# Designing an antibody against a DUF433 domain-containing protein

Target, a DUF433 domain-containing protein from the Terrabacteria group: MKLPEAPELVREIVGEHPYDYYPLGQFVVIAPGVCGGRPTFKYTRLEVSAVLSLLSEGRSIDEVAAAYAMSNLRQEAIREALRLADEALTHPRLND

Starting antibody Fv, numbered sequentially along each chain: VH: EVQLQQSGPELVKPGASVKISCKASGYTFTNHAINWVKQSHGKNLEWIGLINPSNDVIRYNQKFKGKATLTVDKSSRTAYMELLSLTSEDSAVYYCARPYPKQTYLDVWGAGTTVTVSS VL: DIQMTQTTSSLSASLGDRVTISCRASQDINDDLHWYQQKPDGTVNLLIFYADELDSGVPSRFSGSGSGTDYSLTISNLEQEDIATYFCQQFYLGTLTFGGGTKLEIK

Here is the predicted structure of the unmutated complex.
Amino acid sequence: MKLPEAPELVREIVGEHPYDYYPLGQFVVIAPGVCGGRPTFKYTRLEVSAVLSLLSEGRSIDEVAAAYAMSNLRQEAIREALRLADEALTHPRLND
Amino acid sequence: EVQLQQSGPELVKPGASVKISCKASGYTFTNHAINWVKQSHGKNLEWIGLINPSNDVIRYNQKFKGKATLTVDKSSRTAYMELLSLTSEDSAVYYCARPYPKQTYLDVWGAGTTVTVSS
Amino acid sequence: DIQMTQTTSSLSASLGDRVTISCRASQDINDDLHWYQQKPDGTVNLLIFYADELDSGVPSRFSGSGSGTDYSLTISNLEQEDIATYFCQQFYLGTLTFGGGTKLEIK
Repeated sequence: MKLPEAPELVREIVGEHPYDYYPLGQFVVIAPGVCGGRPTFKYTRLEVSAVLSLLSEGRSIDEVAAAYAMSNLRQEAIREALRLADEALTHPRLND
Repeated sequence: EVQLQQSGPELVKPGASVKISCKASGYTFTNHAINWVKQSHGKNLEWIGLINPSNDVIRYNQKFKGKATLTVDKSSRTAYMELLSLTSEDSAVYYCARPYPKQTYLDVWGAGTTVTVSS
Repeated sequence: DIQMTQTTSSLSASLGDRVTISCRASQDINDDLHWYQQKPDGTVNLLIFYADELDSGVPSRFSGSGSGTDYSLTISNLEQEDIATYFCQQFYLGTLTFGGGTKLEIK
């Protein structure tokens, strides 16, 4: 398999509003029109990059989950984001 | 109807403490965090912190650590904020507010509780 | 911490005017910016969330715009009931901060 197939668009209604997204995992998605199409945590406008930025500053996973308690960010979601970043970093584009 | 009903005004002496309440109705209490906001001089809004009853996580603005203590009672659907070692600087209106689930905007606010610290 | 600046602390305008209230963040907050109206009696209501999305029941004369660090709230066709203080708010990096508020008066 050369590259994983692109995820299919999922369409939901959340609180009477449409919510369309491409799942990258269980928690991380790309939602069209949200954050310029950058990865976010599902049902939020919280960017994965913001979470990774806090981790890179030395915060623990527990501290980051607590920082985004209002968004109900779970430790499992943060670990998924780290796995996705690892895959992206260690599986570079095929243009080398 | 979704409501956050706050306790009445408090007149307290310096050095005392006060505990104000925010009773939630019309929604599933554990689906939403409760934020507390201080308004000084009818203008400046400062975030005090939040408590999320779904996972028992509490966050404080660093400025209010040691000043404010946030708790919830899930059975009565009530959030509480206790202010310690009161001074005139603590005289303000205090709001509770909830976010829309998993979002960062506060869609429902309480009417506010006025705390007056006088000697 | 991300600082939110509303440079205009008070604003006077006439009925029917179009007014614009500005809010600037100390760094890019990626549209994680919300607007609130506080009436003179202290009642606080959400107007706009995520920079430009109008909350249910809010009159269409209210609109929001902006991106990155610069955001605006516009009220067209100003009405008497719009006398209030308007606050912006962000929560992008886990700390919730408000702008200093802009008090709107009808002259």

All structures and binding outcomes here were predicted from computer models of the complex, not measured.

## Round 1: Heavy Asn52 to Tyr

Heavy Asn52, in CDR-H2, hydrogen-bonded to the backbone of target Ala69. Changing it to Tyr was predicted to preserve affinity, and the parent sequence stayed.

The ring rested against target Asn72, but the Ala69 bond disappeared, as did one between heavy Asn55 and target Asn72. New packing may have roughly offset the lost bonds.

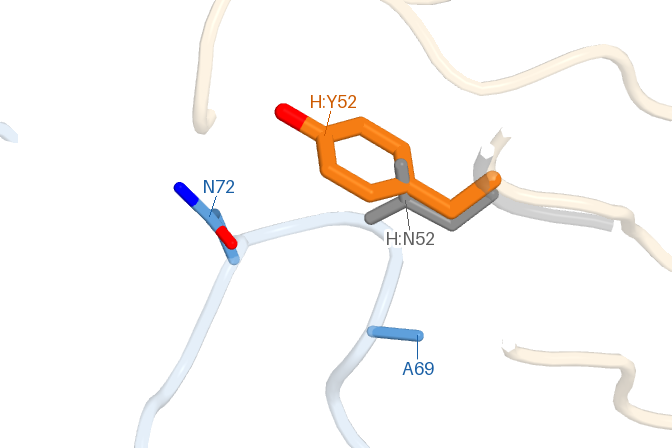
Heavy Asn52 to Tyr near target Ala69 and Asn72, with the old side chain gray, the new one orange and the target's residues blue. Here and below, any dashes link polar atoms that lie close in one sampled model; the description keeps to bonds found in a majority of the models.

## Round 2: Light Tyr92 to Gly

Light Tyr92, in CDR-L3, lay against target Ala50. The binder bearing Gly underperformed the parent sequence in the predictions and was dropped.

It could not be placed reliably on the target. Glycine removes the side chain and frees the backbone, so lost packing or a floppier loop could have been responsible.

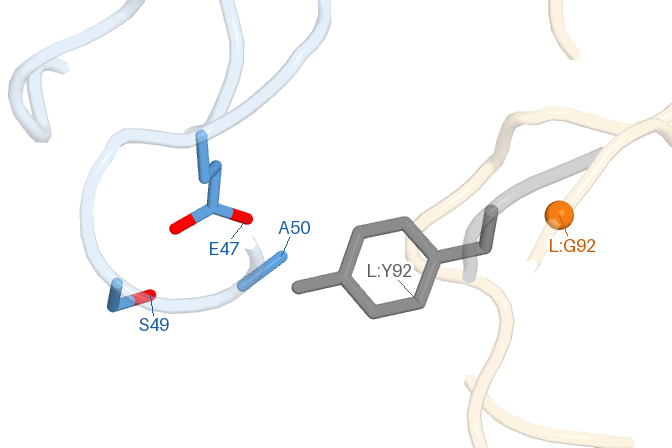
Light Tyr92 to Gly near target Glu47, Ser49 and Ala50.

## Round 3: Heavy Leu50 to His and light Phe91 to Tyr

Heavy Leu50, in CDR-H2, and light Phe91, in CDR-L3, both pressed on target Met70. Modeling suggested that changing them to His and Tyr, respectively, loosened binding, so neither was kept.

No dependable pose emerged. Both changes brought polar groups toward a greasy methionine, a plausible mismatch, though this round could not separate their effects.

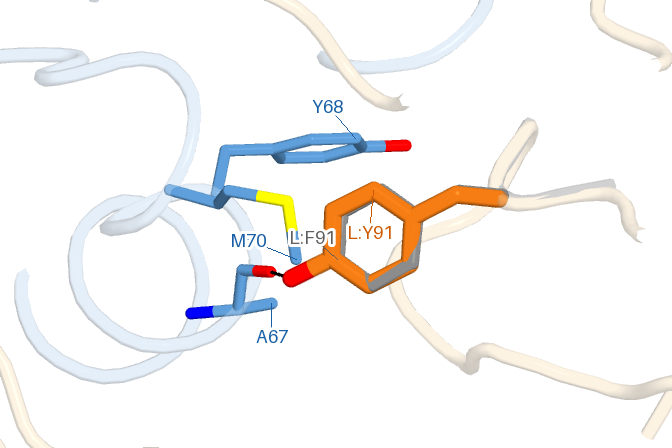
Light Phe91 to Tyr near target Ala67, Tyr68 and Met70.

## Round 4: Heavy Leu106 to Thr and light Tyr92 to Phe

Heavy Leu106, in CDR-H3, grazed target Met70, while light Tyr92 met target Ala50. Changing them to Thr and Phe, respectively, reduced predicted binding, and the pair was discarded.

The binder's position was uncertain. A smaller, more polar neighbor for Met70, the missing tyrosine hydroxyl, or both might have mattered.

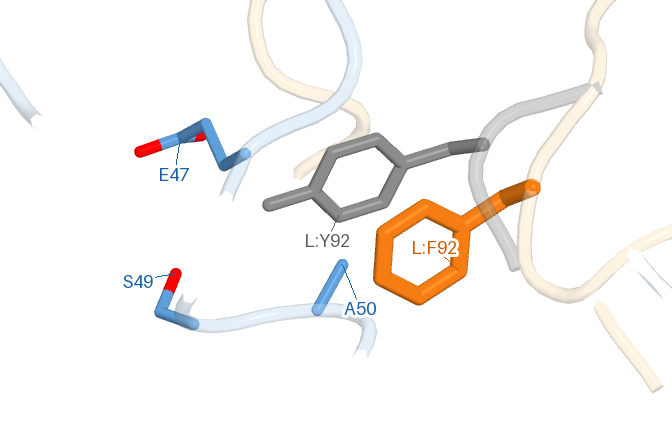
Light Tyr92 to Phe, laid onto the parent sequence's pose, near target Glu47, Ser49 and Ala50.

## Round 5: Light Tyr50 to Phe

Light Tyr50, in CDR-L2, packed against target Arg45. With Phe there, the binder was expected to bind worse, so Tyr remained.

The model offered no trustworthy arrangement to inspect. Only a hydroxyl had been removed, and the original contacts did not explain its importance, although tyrosine generally suits the polar surroundings of an arginine.

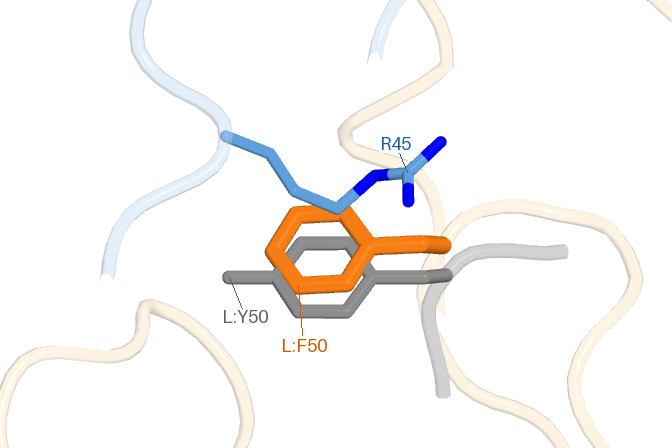
Light Tyr50 to Phe near target Arg45.

## Round 6: Light Phe91 to Trp

Light Phe91 was one of the side chains against target Met70. Changing it to Trp was predicted to reduce affinity relative to the parent sequence, which was retained.

The complex could not be modeled with confidence. Aromatic rings often pair well with methionine, but the larger double ring may have been too bulky here.

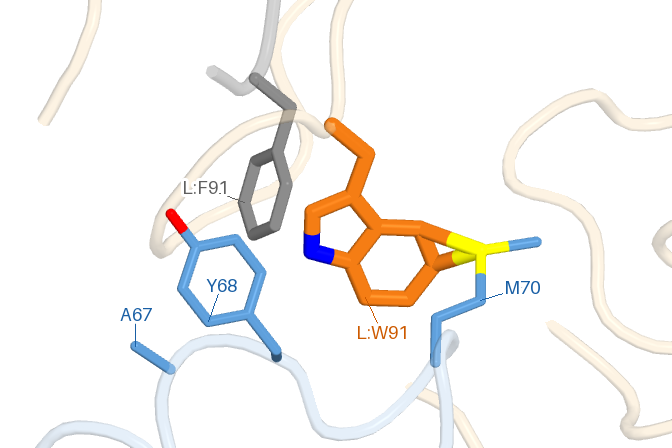
Light Phe91 to Trp near target Ala67, Tyr68 and Met70.

## Round 7: Heavy Lys102 to Gly

Heavy Lys102, in CDR-H3, lay across target Tyr43, Thr44, Ser71 and Asn72. The binder bearing Gly outperformed the parent sequence in the predictions and replaced it.

Gly102 only brushed target Tyr43, Thr44 and Ser71, but heavy Asn52 and the backbone of heavy Asn31 gained hydrogen bonds to target Asn72, and heavy Leu106 closed against target Met70. Heavy Asn55 lost its bond to Asn72, and light Tyr92 its packing on target Ala50. Removing a long, charged side chain may have let the neighboring loops settle better.

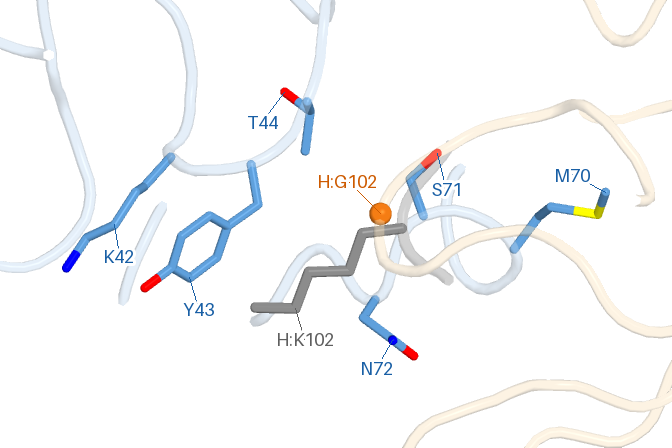
Heavy Lys102 to Gly near target Lys42, Tyr43, Thr44, Met70, Ser71 and Asn72.

## Round 8: Heavy Tyr100 to Val and light Leu96 to Asn

Heavy Tyr100, in CDR-H3, hydrogen-bonded to the backbone of target Val14, and light Leu96, in CDR-L3, contacted target Met70. Modeling suggested that changing them to Val and Asn, respectively, greatly loosened binding, and both were abandoned.

No convincing pose was found. Valine is short and has no side-chain hydrogen-bonding group, while asparagine is a polar partner for methionine. Either or both could have caused the drop.

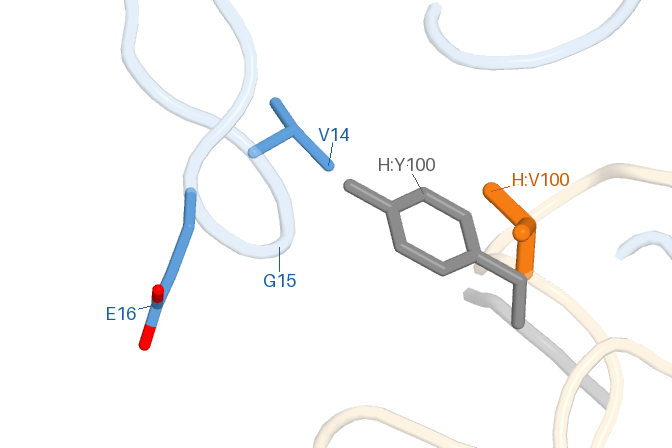
Heavy Tyr100 to Val near target Val14, Gly15 and Glu16.

## Round 9: Heavy Arg59 to Ala

Heavy Arg59, in CDR-H2, hydrogen-bonded to the backbones of target Ala66 and Ala67. Changing it to Ala left predicted binding about the same, and the parent sequence kept Arg.

Ala59 made only glancing contact with target Ala66. The arginine's bonds apparently added little, perhaps because water could satisfy the same backbone groups.

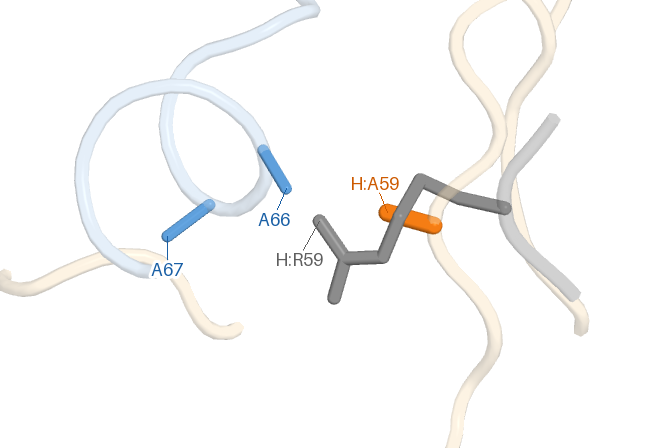
Heavy Arg59 to Ala near target Ala66 and Ala67.

## Round 10: Heavy Thr104 to Gln

Heavy Thr104, in CDR-H3, lightly touched target Met70 and Ser71. With Gln in its place, the binder was expected to bind worse, and the change was not kept.

Gln104 reached target Tyr68 and hydrogen-bonded to target Ser71. However, heavy Asn31 lost its backbone bond to target Asn72, and heavy Val57 its packing on target Ala69. The longer side chain may have gained its contacts by displacing others.

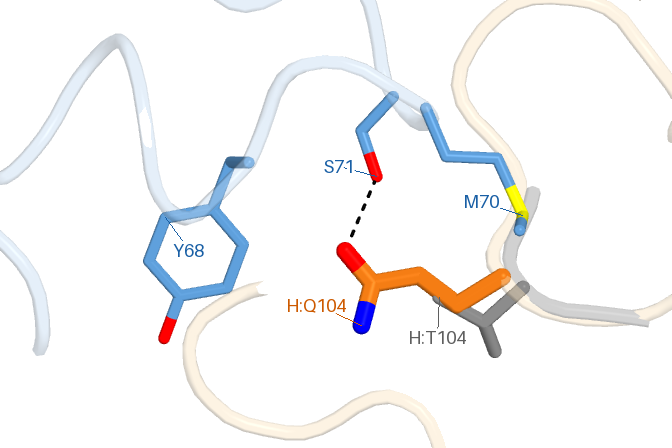
Heavy Thr104 to Gln near target Tyr68, Met70 and Ser71.

## Round 11: Heavy Leu50 to Met

Heavy Leu50 sat against target Met70. Changing it to Met was predicted to enhance affinity, and this variant became the parent sequence.

Met50 covered both target Ala69 and Met70. Heavy Asn55 bonded to the Ala69 backbone, heavy Thr104 packed against Met70, and light Leu93 met target Tyr68. In exchange, heavy Asn31 lost its bond to target Asn72, heavy Arg59 its bond to target Ala67, and heavy Leu106 its packing on Met70. A flexible, unbranched side chain probably fitted this patch better while keeping it nonpolar.

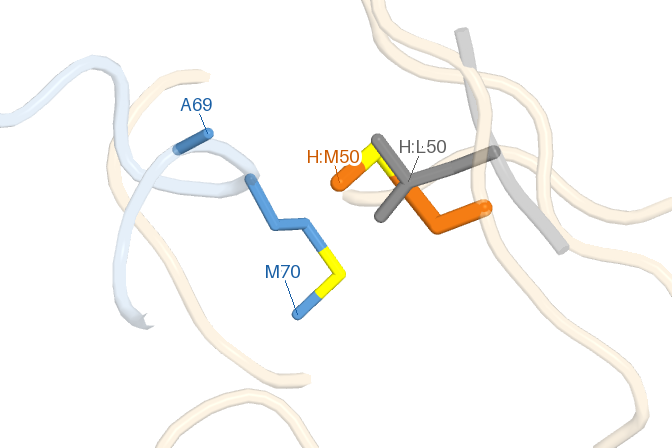
Heavy Leu50 to Met near target Ala69 and Met70.

## Round 12: Heavy Ser54 to Glu

Heavy Ser54, in CDR-H2, hydrogen-bonded to target Asn72. The binder bearing Glu fell short of the parent sequence in predicted binding and was set aside.

Glu54 still bonded to Asn72, but heavy Asn55 lost its bond to the backbone of target Ala69. The added length and charge may have disturbed the loop without providing a salt bridge in return.

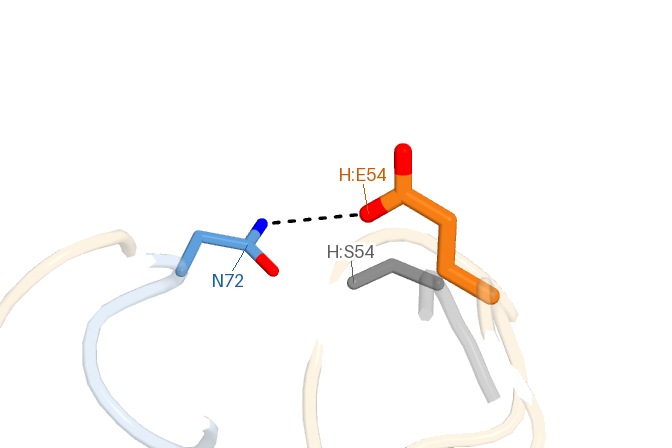
Heavy Ser54 to Glu near target Asn72.

## Round 13: Heavy Tyr100 to Arg

Heavy Tyr100 hydrogen-bonded to the backbones of target Val14 and Gly15 and rested on Gly15. The modeled complex suggested that Arg tightened binding, and the change was carried forward.

Arg100 packed against target His17 and hydrogen-bonded to it. Heavy Arg98 gained a salt bridge with target Glu16, and heavy Pro101 settled onto target Val14 and Gly15. Arginine offered reach and hydrogen-bond donors, which the valine of round 8 lacked, and its charge may have suited the acidic Glu16 nearby.

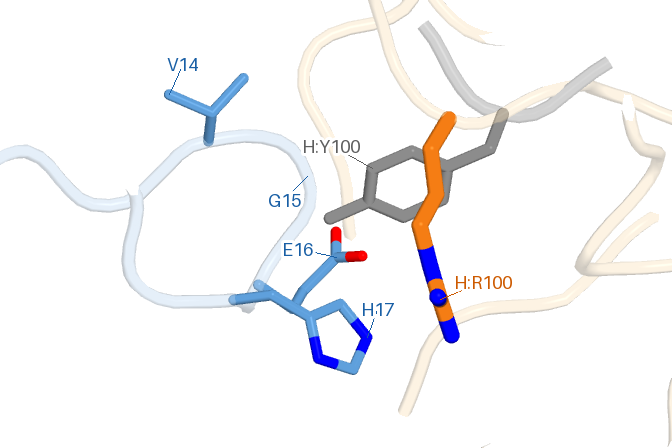
Heavy Tyr100 to Arg near target Val14, Gly15, Glu16 and His17.

## Round 14: Heavy Asn55 to Gln and heavy Gln103 to Ala

Heavy Asn55, in CDR-H2, and heavy Gln103, in CDR-H3, hydrogen-bonded to the backbones of target Ala69 and Tyr43, respectively. Changing Asn55 to Gln and Gln103 to Ala boosted predicted binding, and both entered the parent sequence.

Gln55 bonded to the backbone of target Leu73, while Ala103 used its own backbone to bond to target Ser71. Heavy Arg59 packed on target Ala67, and heavy Arg100 shifted its packing from target His17 to Val14 and Gly15. The bond from heavy Ser54 to target Asn72 and the Glu16 salt bridge disappeared. Longer reach in one loop and less bulk in the other may have helped, but neither change was tested alone.

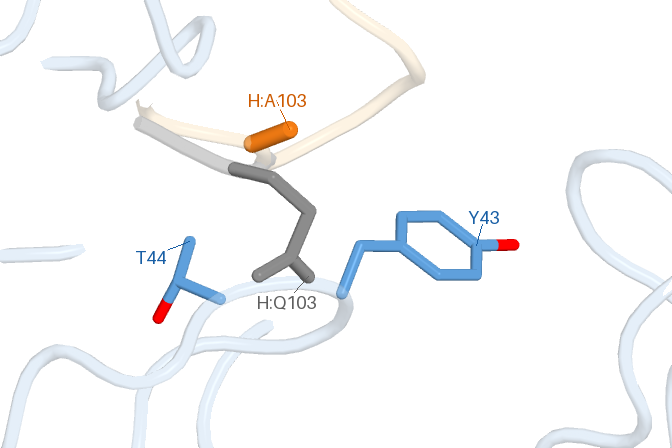
Heavy Gln103 to Ala near target Tyr43 and Thr44.

## Round 15: Light Phe91 to Tyr

Light Phe91 now packed against target Tyr68 and Met70. With Tyr as the sole change, the binder was expected to bind worse than the parent sequence, so Phe stayed.

Tyr91 kept both contacts and added a hydrogen bond to the backbone of target Ala67, so the contacts alone did not explain the result. Together with rounds 3 and 6, it suggested a site with little tolerance for extra bulk or polarity.

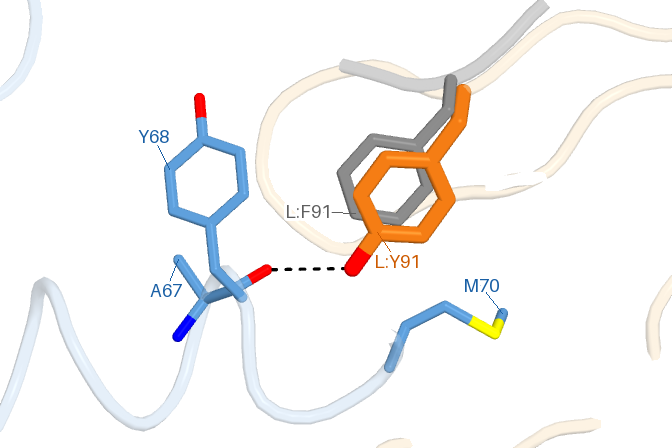
Light Phe91 to Tyr near target Ala67, Tyr68 and Met70.

## The resulting design

The best design came from round 14 and carried five heavy-chain changes: Leu50 to Met, Asn55 to Gln, Tyr100 to Arg, Lys102 to Gly and Gln103 to Ala. It was predicted to bind far better than the starting antibody, with a confidently modeled interface.

Its sequence: VH: EVQLQQSGPELVKPGASVKISCKASGYTFTNHAINWVKQSHGKNLEWIGMINPSQDVIRYNQKFKGKATLTVDKSSRTAYMELLSLTSEDSAVYYCARPRPGATYLDVWGAGTTVTVSS VL: DIQMTQTTSSLSASLGDRVTISCRASQDINDDLHWYQQKPDGTVNLLIFYADELDSGVPSRFSGSGSGTDYSLTISNLEQEDIATYFCQQFYLGTLTFGGGTKLEIK

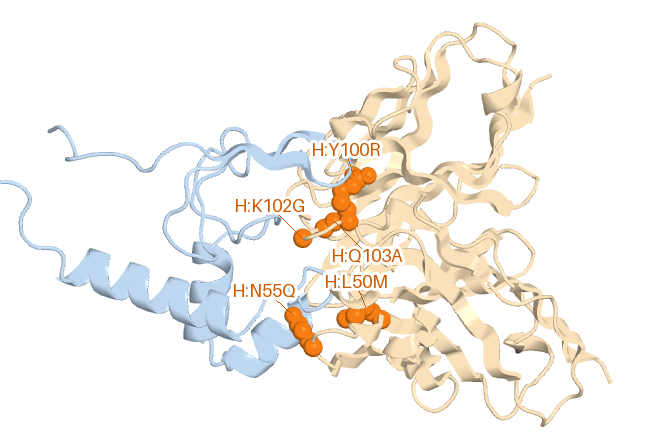
The whole final complex, with the target pale blue, the binder pale orange and the side chains that differ from the start as orange spheres.

## What this target wants from a binder

The predictions favored a nonpolar cradle for target Met70, formed by heavy Met50, Pro99 and Leu106 with light Phe91 and Leu96. Heavy Val57 and light Leu93 extended that packing over target Ala66, Ala69, Tyr68 and Leu54.

Along target Ser71 to Leu73, they favored neutral hydrogen-bonding partners: heavy Asn52, Gln55 and the backbones of heavy Asn31 and Ala103. Heavy positions 102 to 104 did best with small residues.

Farther out, they favored a long, positive side chain at heavy position 100, beside target Val14 to His17, where light Phe49, Asp55 and Ser56 also made contact. Target Arg45 was met by light Tyr50 and a salt bridge from light Glu53.

The predictions argued against enlarging light Phe91, stripping the hydroxyl from light Tyr50, and putting Gly at light position 92, Glu at heavy position 54 or Gln at heavy position 104. Polar replacements around Met70 also fared poorly, though most were tested in pairs. Overall, they favored a good fit across the loops over any single added hydrogen bond.